The surface this antibody Fv covered on the fimbrial subunit of Proteus mirabilis was made mostly of loops, with some strand and a short stretch of helix. It mixed charged side chains, exposed backbone and small hydrophobic patches. The structures and binding effects described here, however plausible, were computed and never measured.

Target: MTNELRFFFGKNVGINKVDGINYTESVNYTLVCDANLKGWDLGLSIIGPKTQFDEAALQTNIPDLGIHLTQDGKPFKLNERIAISPDSPPVIQAVPVKRPGSTLPEGAFEVSATLLAEYQ

Starting Fv: VH: EVQLLESGGGLVQPGGSLRLSCAASGFTFSDYAMSWVRQAPGKGLEWVSAISADGSSTYYADSVKGRFTISRDNSKNTLYLQMNSLRAEDTAVYYCVKDGGDSWGYDPEGQESWGRGTTVTVSS VL: QSVLTQPPSVSEAPGQRVTIACSGSSSNIKSLSLSWYQQLPGKAPTLLIYYNDERPSGVSDRFSGSKSGTSASLAISGLQSEDEADYYCAARIKNANIWVFGGGTKVTVL

A model of the two together, with the target as the first chain:
């Protein structure tokens, strides 16, 4: 199963508020499992380019700006599979982060990634 | 080796003011978020305040909001807590805490570290 | 405003395993990043567990963390007298911009 994840932050985002906490959003997703494979372990991953400063941050078109991803509060490293149970799927959250010591330009941005669920 | 040395504690009357300092060494201070955590005598831990690595974001517990001000001077590797309008319930050991990253609560390698604390006593 | 509840004390014999529960009051803790701290008598707290189940370098593998959807647990295996301390769970609650500690659990080695 694959889903496209899209992250959009409009012109009302305060660049001085990008601190790894502000603008945190939950990622909505649904796992649809074949009933014949009930009880099988699933692997979950988010596929996309990672930043140079944070392996769990999706690279945006702004070099110093990424989207940090968590699964059940723990960093969700891009392009790495985690084992999950379909009966208790992880809560995925996304939050903008900036490269340490950088200053962000003003403006809106949008970035996308693929959420991949596969049987193991 | 990470070192965090708190100072500025002491005895003060209710309504008074005190400024705590935390001298940091053994790491690039300006790369890391910082917090103050306190512990009243015989009680548990209570978070007080946090500040981002560049100082642009500050956070406060409701119990101290409007009375305490966190700040940092990255050129002096020093974290501060200005405490005004002190109350008896502010009596505690105050710990300086280094976060593991520049965003408060982001610690990819478990690098959080605590100082030894400085004691503040608010009493008539 | 503590939203994390711990038992006030637990005890067990040397060499045995002890567990400490940490639960949210009415809130699901599933999305939270849980950490655990050890505070030896008269000392500052030290980090034992972060990100629910990760150990910092230098922390013994006798300490392990886990989290289900409604509670977290710290386990100490091979209990030693040096493990007598207060243990705190904690979480940063990002949408409220606060850091919350549990009330603490005193571990006694019998």
């Amino acid at each position: 199963m694959t889903n496209e994840l899209r992250f959009f932050f409009g012109k009302n985002v305060g660049i001085n508020k990008v601190d790894g906490i502000n603008y945190t959003e939950s990622v909505n997703y649904t796992l649809v499992c074949d009933a014949n494979l009930k009880g099988w372990d699933l692997g979950l991953s988010i596929i996309g380019p990672k930043t140079q400063f944070d392996e769990a941050a999706l690279q945006t078109n702004i070099p110093d700006l990424g989207i940090h991803l968590t699964q059940d509060g723990k960093p969700f490293k891009l392009n790495e599979r985690i084992a999950i149970s379909p009966d208790s799927p992880p809560v995925i959250q996304a939050v903008p982060v900036k490269r340490p010591g950088s200053t962000l330009p003003e403006g809106a941005f949008e970035v996308s990634a693929t959420l991949l669920a596969e049987y193991q | 080796e990470v070192q965090l040395l708190e100072s500025g504690g002491g005895l003060v009357q209710p309504g008074g003011s005190l400024r705590l300092s935390c001298a940091a060494s053994g790491f690039t201070f300006s790369d890391y978020a910082m917090s103050w955590v306190r512990q009243a005598p015989g009680k548990g831990l209570e978070w007080v305040s946090a500040i981002s690595a560049d100082g642009s974001s500050t956070y406060y517990a409701d119990s101290v909001k409007g009375r305490f001000t966190i700040s940092r001077d990255n050129s002096k590797n020093t974290l501060y807590l200005q405490m005004n309008s002190l109350r008896a319930e502010d009596t505690a050991v105050y710990y300086c805490v280094k976060d593991g990253g520049d965003s408060w609560g982001y610690d990819p390698e478990g690098q959080e570290s605590w100082g030894r604390g400085t004691t503040v006593t608010v009493s008539s | 405003q503590s939203v994390l509840t711990q038992p006030p004390s637990v005890s067990e014999a040397p060499g045995q395993r002890v567990t400490i529960a940490c639960s949210g009051s009415s809130s699901n803790i599933k999305s939270l990043s849980l950490s655990w701290y050890q505070q030896l008598p008269g000392k500052a707290p030290t980090l034992l567990i972060y990100y629910n189940d990760e150990r910092p370098s230098g922390v013994s593998d006798r300490f392990s963390g886990s989290k289900s959807g409604t509670s977290a647990s710290l386990a100490i295996s091979g209990l030693q007298s040096e493990d007598e301390a207060d243990y705190y769970c904690a979480a940063r609650i990002k949408n409220a911009n606060i850091w919350v500690f549990g009330g603490g659990t005193k571990v006694t080695v019998l």

Binder residues carry H: or L: for the heavy or light chain, and target residues have no prefix. Numbering is sequential along each chain.

At the start, the heavy chain hydrogen-bonded to Asp19 and Asp54 and leaned on Ile21 and His68, while the light chain gathered around the Asp72–Pro75 loop. Each design was built on the current lead, initially this Fv.

With H:Tyr59Met + H:Tyr106Leu + L:Leu32Ile + L:Ser33Ile, predicted binding was far worse. The two tyrosines had hydrogen-bonded to Asp19 and Asp54, which their hydrophobic replacements could not do, and L:Ser33 had rested against Gly73. No reliable pose emerged, and no single edit could be blamed.

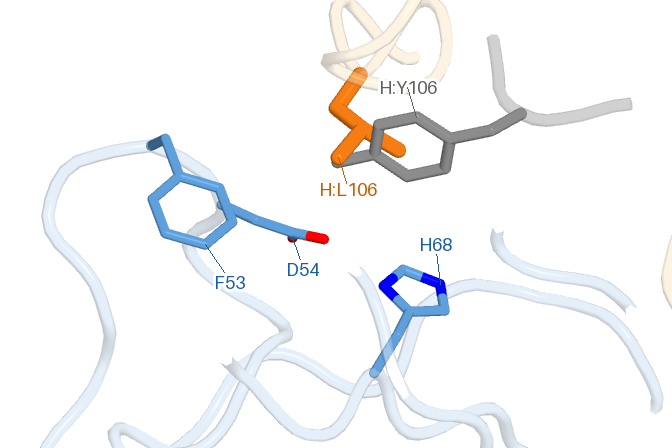
H:Tyr106Leu, laid onto the earlier pose, with the old side chain gray, the new one orange and target residues Phe53, Asp54 and His68 blue. Only one of the repeated predictions is pictured each time, with dashes for its possible hydrogen bonds; a bond that most other predictions lack is treated as absent in the text.

The L:Ser31Tyr design's modelled binding fell far short of the current lead's. This CDR-L1 serine had sat against Val91, its backbone hydrogen-bonded to that of Gly73. The variant could not be placed with confidence, suggesting that a bulky ring did not fit where the backbones came so close.

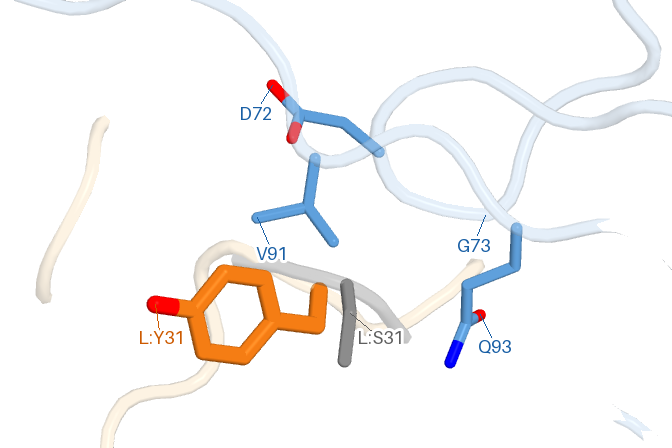
L:Ser31Tyr beside Asp72, Gly73, Val91 and Gln93.

What H:Asp54Val + H:Tyr59Trp + L:Ser31Tyr + L:Glu54Ser did to predicted binding was reduce it sharply, leaving no dependable pose. The edits removed the carboxylate that paired with Lys74 and a hydroxyl that bonded to Asp19, although L:Ser31Tyr alone had already been enough for a large loss.

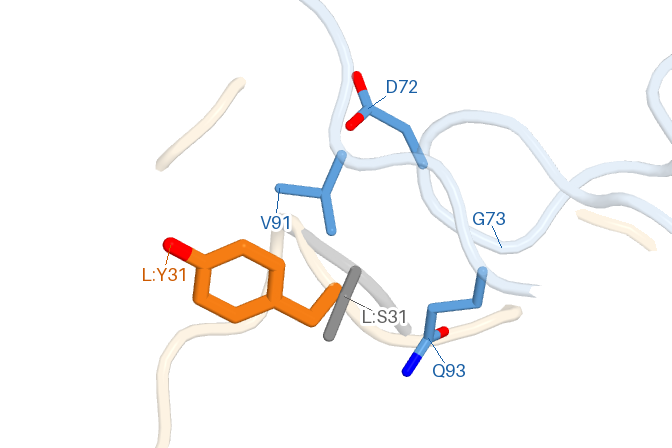
The L:Ser31Tyr edit of this design, near Asp72, Gly73, Val91 and Gln93.

Introducing H:Ser103Ala + L:Lys30Met + L:Ser31Met + L:Lys94Leu greatly lowered computed binding. L:Lys30 had formed a salt bridge with Asp72 and a hydrogen bond with Ser88, while H:Ser103 had bonded to the Asp19 backbone. Nonpolar replacements plausibly forfeited these interactions, but the pose was too uncertain to inspect.

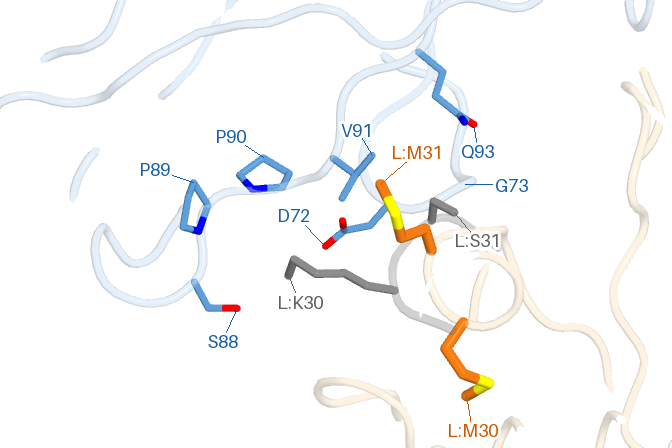
L:Ser31Met and L:Lys30Met, laid onto the earlier pose, near Asp72, Gly73, Ser88 and Val91.

For H:Trp104Tyr, the prediction was improved binding, and this design became the current lead. The CDR-H3 tryptophan had leaned on Ile21, whereas the smaller tyrosine lay against Gly20, Val97 and Lys98. Elsewhere, L:Asn97 met Ile21, H:Asp31 reached Pro100, and H:Tyr106 gained contact with Pro75 while losing its hydrogen bond to Asp54. The benefit may have come from this wider settling as much as from the new ring.

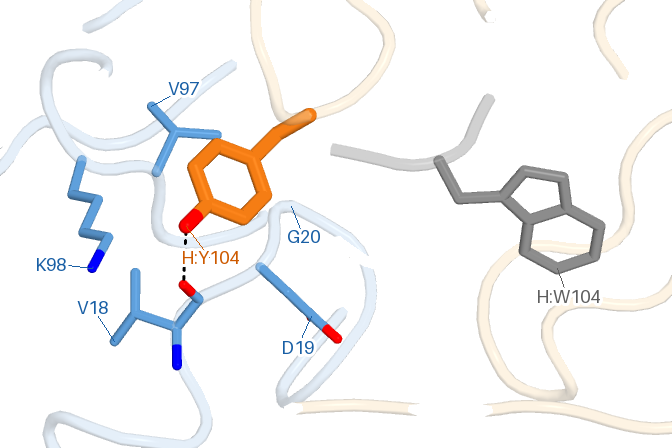
H:Trp104Tyr near Gly20, Val97 and Lys98, with the old binder laid onto the new pose.

With H:Asp54Tyr + H:Tyr59Trp + L:Ser33Gln + L:Lys94Tyr, the Fv was expected to bind far worse. H:Tyr54 lost the aspartate's salt bridge to Lys98, H:Trp59 kept Ile21 but dropped the bond to Asp19, and L:Gln33 only grazed Gly73. L:Tyr94 gained a hydrogen bond to His68 and contact with Thr70, apparently too little to repay the polar losses.

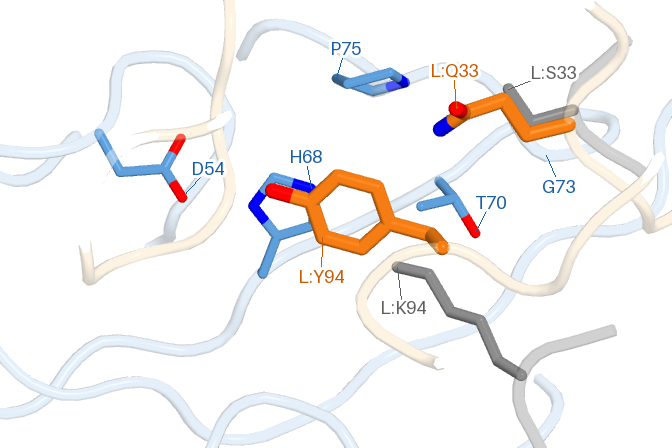
L:Lys94Tyr and L:Ser33Gln near His68, Thr70 and Gly73, with the old binder laid onto the new pose.

The H:Ser57Tyr + H:Tyr104Pro + L:Tyr51Phe + L:Asp53Asn design badly underperformed the current lead in predicted binding. H:Tyr57 reached the backbone of Asn16 and Lys17 but gave up the serine's bond to Asp19, while L:Phe51 still covered Pro75. H:Pro104 abandoned Gly20, Val97 and Lys98, L:Asn53 reduced a salt bridge with Lys74 to a hydrogen bond, and H:Asp54 lost its bridge to Lys98. Lost packing and charge pairing probably outweighed the gains.

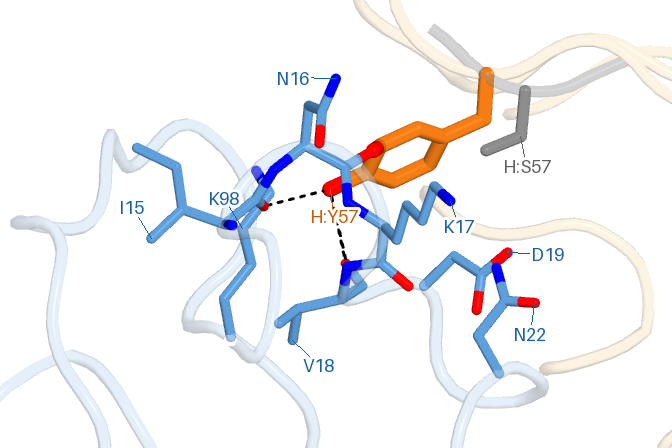
H:Ser57Tyr beside Asn16, Lys17 and Asp19.

The effect of L:Ser33Lys + L:Tyr51Ile + L:Asn95Arg + L:Asn97Ile on modelled binding was a steep drop. L:Ser33 had bonded to the Gly73 backbone, and L:Tyr51 had covered Pro75. A long cation near Lys74 may have been unwelcome, though without a trustworthy pose that remained a guess.

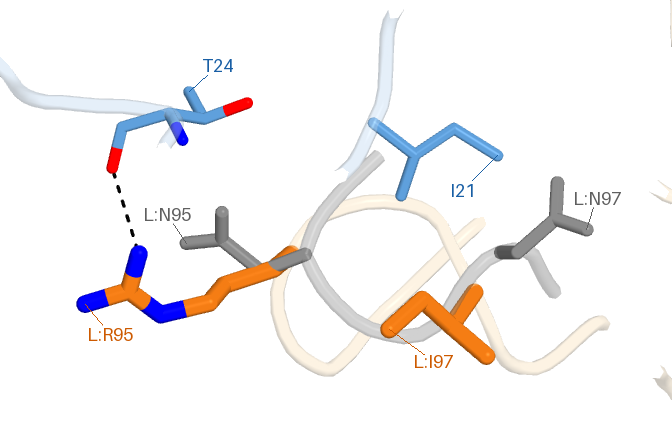
L:Asn95Arg and L:Asn97Ile near Ile21 and Thr24.

Introducing H:Asp107Pro lowered predicted binding. Neither residue held a steady contact with the target, yet H:Ser57 lost its bond to Asp19, H:Tyr59 slipped off Ile21 and H:Tyr106 off Asp54. Proline restricts the backbone, so it may have reshaped CDR-H3 and shifted how the heavy chain sat.

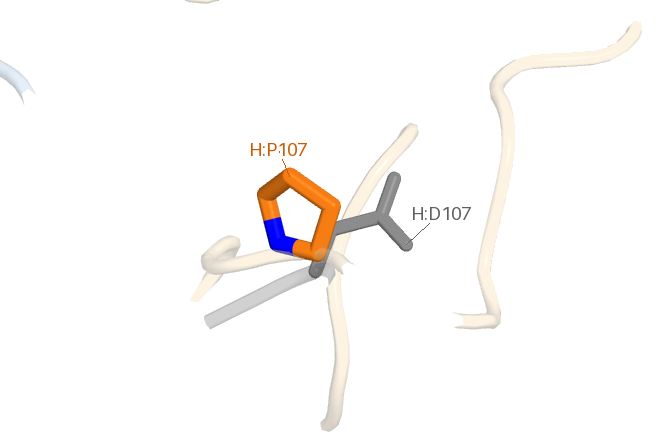
H:Asp107Pro, with no target residue close enough to draw.

In the case of L:Leu32Asn, computed binding held about level, and the current lead stayed. Both side chains merely brushed Asp72 and Gly73, with asparagine also nearing Gln93. New hydrogen bonds ran from L:Lys30 to the Pro89 backbone and from L:Lys94 to the Gly20 backbone, without evident benefit.

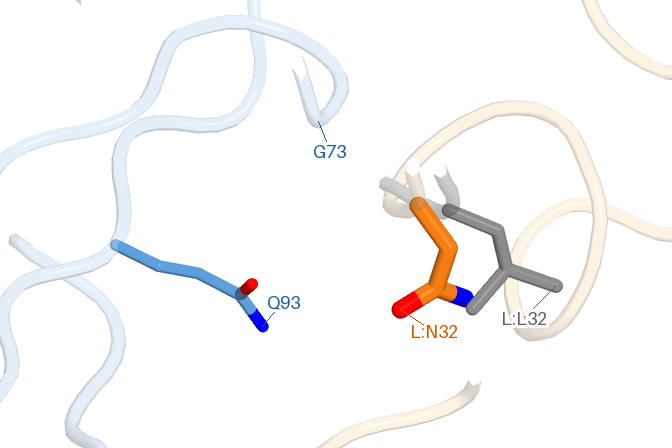
L:Leu32Asn beside Gly73 and Gln93.

With H:Asp31Leu + H:Ser103Ile + L:Ser31Lys + L:Asn97Met, predicted binding was much weaker. H:Ile103 found Gly20 and Val97, L:Lys31 lay along Val91 and Gln93, and L:Met97 kept Ile21. However, H:Leu31 and H:Asp102 no longer held Pro100, and H:Tyr106 left Asp54 and His68. The larger side chains may have gained local contacts at the price of displacing CDR-H3.

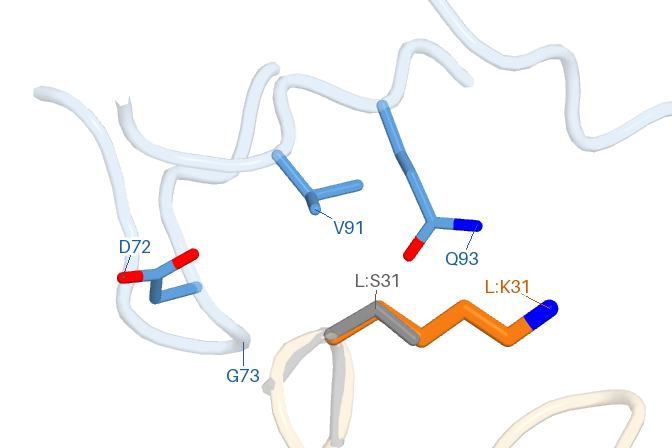
L:Ser31Lys among Asp72, Gly73, Val91 and Gln93.

The L:Lys30Phe design's expected binding trailed far behind the current lead's, and no convincing pose was found. Lysine had offered its charged tip to Asp72 and Ser88 while resting against Val91. Phenylalanine could supply only nonpolar contact, so this lone edit pointed to a need for the charge, the flexibility or both.

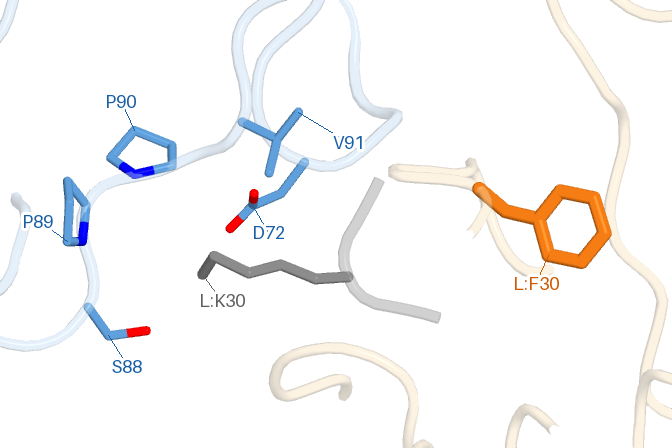
L:Lys30Phe, laid onto the earlier pose, near Asp72, Ser88 and Val91.

What H:Ser57Asn + L:Ser31Ala + L:Leu32Asn + L:Asn95Ile did to predicted binding was improve it, making this the current lead. In CDR-H2, H:Asn57 kept the hydrogen bond to Asp19 and added one to the Lys17 backbone, as suits a longer polar side chain. In CDR-L3, L:Ile95 settled against Thr24 and Gln93, where asparagine had only skimmed Thr24. L:Ala31 stayed on Val91, and the backbone bonds seen with L:Leu32Asn returned. That edit had been neutral alone, so the gain probably involved the others, though none was isolated.

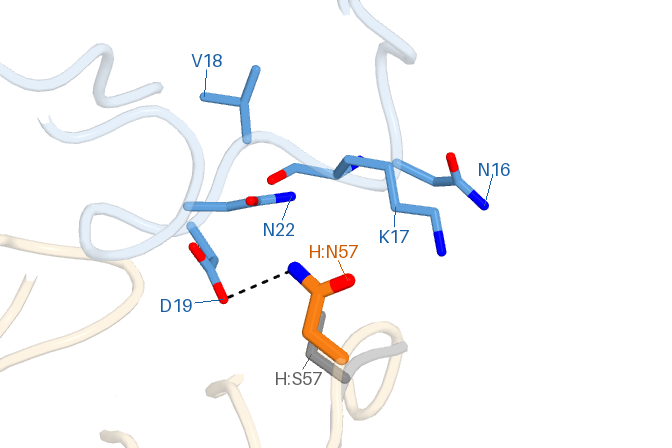
H:Ser57Asn beside Asn16, Lys17 and Asp19.

Introducing H:Tyr59Ser + H:Tyr104Trp + H:Gly105Leu + H:Tyr106Phe reduced modelled binding. H:Ser59 no longer reached Asp19 or Ile21, H:Phe106 lost Asp54, His68 and Pro75, and H:Leu105 found no lasting partner. H:Trp104 returned to Ile21, but H:Asn57 lost its bond to Lys17. The heavy chain's hold seemed to have loosened in both loops.

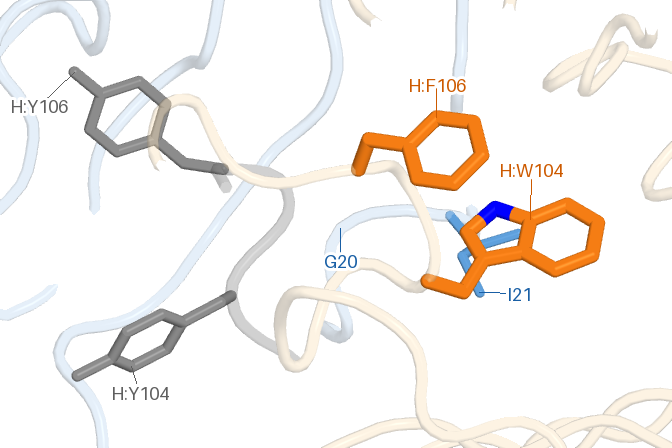
H:Tyr104Trp and H:Tyr106Phe with Gly20 and Ile21, the old binder laid onto the new pose.

The best design overall carried H:Ser57Asn + H:Trp104Tyr + L:Ser31Ala + L:Leu32Asn + L:Asn95Ile. It was predicted to bind far better than the starting Fv, with a confidently modelled interface.

Final Fv: VH: EVQLLESGGGLVQPGGSLRLSCAASGFTFSDYAMSWVRQAPGKGLEWVSAISADGSNTYYADSVKGRFTISRDNSKNTLYLQMNSLRAEDTAVYYCVKDGGDSYGYDPEGQESWGRGTTVTVSS VL: QSVLTQPPSVSEAPGQRVTIACSGSSSNIKANSLSWYQQLPGKAPTLLIYYNDERPSGVSDRFSGSKSGTSASLAISGLQSEDEADYYCAARIKIANIWVFGGGTKVTVL

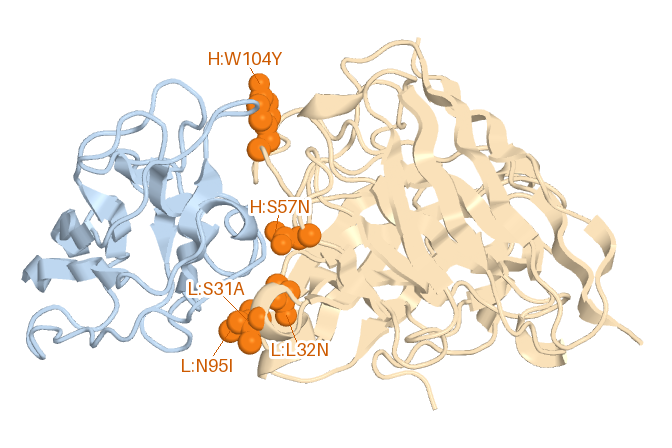
The whole final complex, with the target pale blue, the binder pale orange and side chains changed from the start as orange spheres.

On the light chain, the predictions favored a polar grip on the Asp72–Pro75 loop: lysine at L:30 for Asp72 and Ser88, acids at L:53 and L:54 for Lys74, and an aromatic ring at L:51 over Pro75. Small residues suited L:31 and L:33, and isoleucine at L:95 covered Thr24 and Gln93. On the heavy chain, they favored hydrogen-bonding side chains around Asp19, with asparagine at H:57 and tyrosine at H:59, plus aspartate at H:54 for Lys98 and tyrosine at H:106 against Asp54, His68 and Pro75. Tyrosine was preferred to tryptophan at H:104, although it only grazed Val97 in the final model.

Of these preferences, only those at L:30, L:31 and H:104 rested on single edits; the rest were inferred from contacts and combined changes. The predictions argued against aromatic bulk at L:30 or L:31, proline at H:107, and trading salt bridges or hydrogen bonds for extra hydrophobic surface.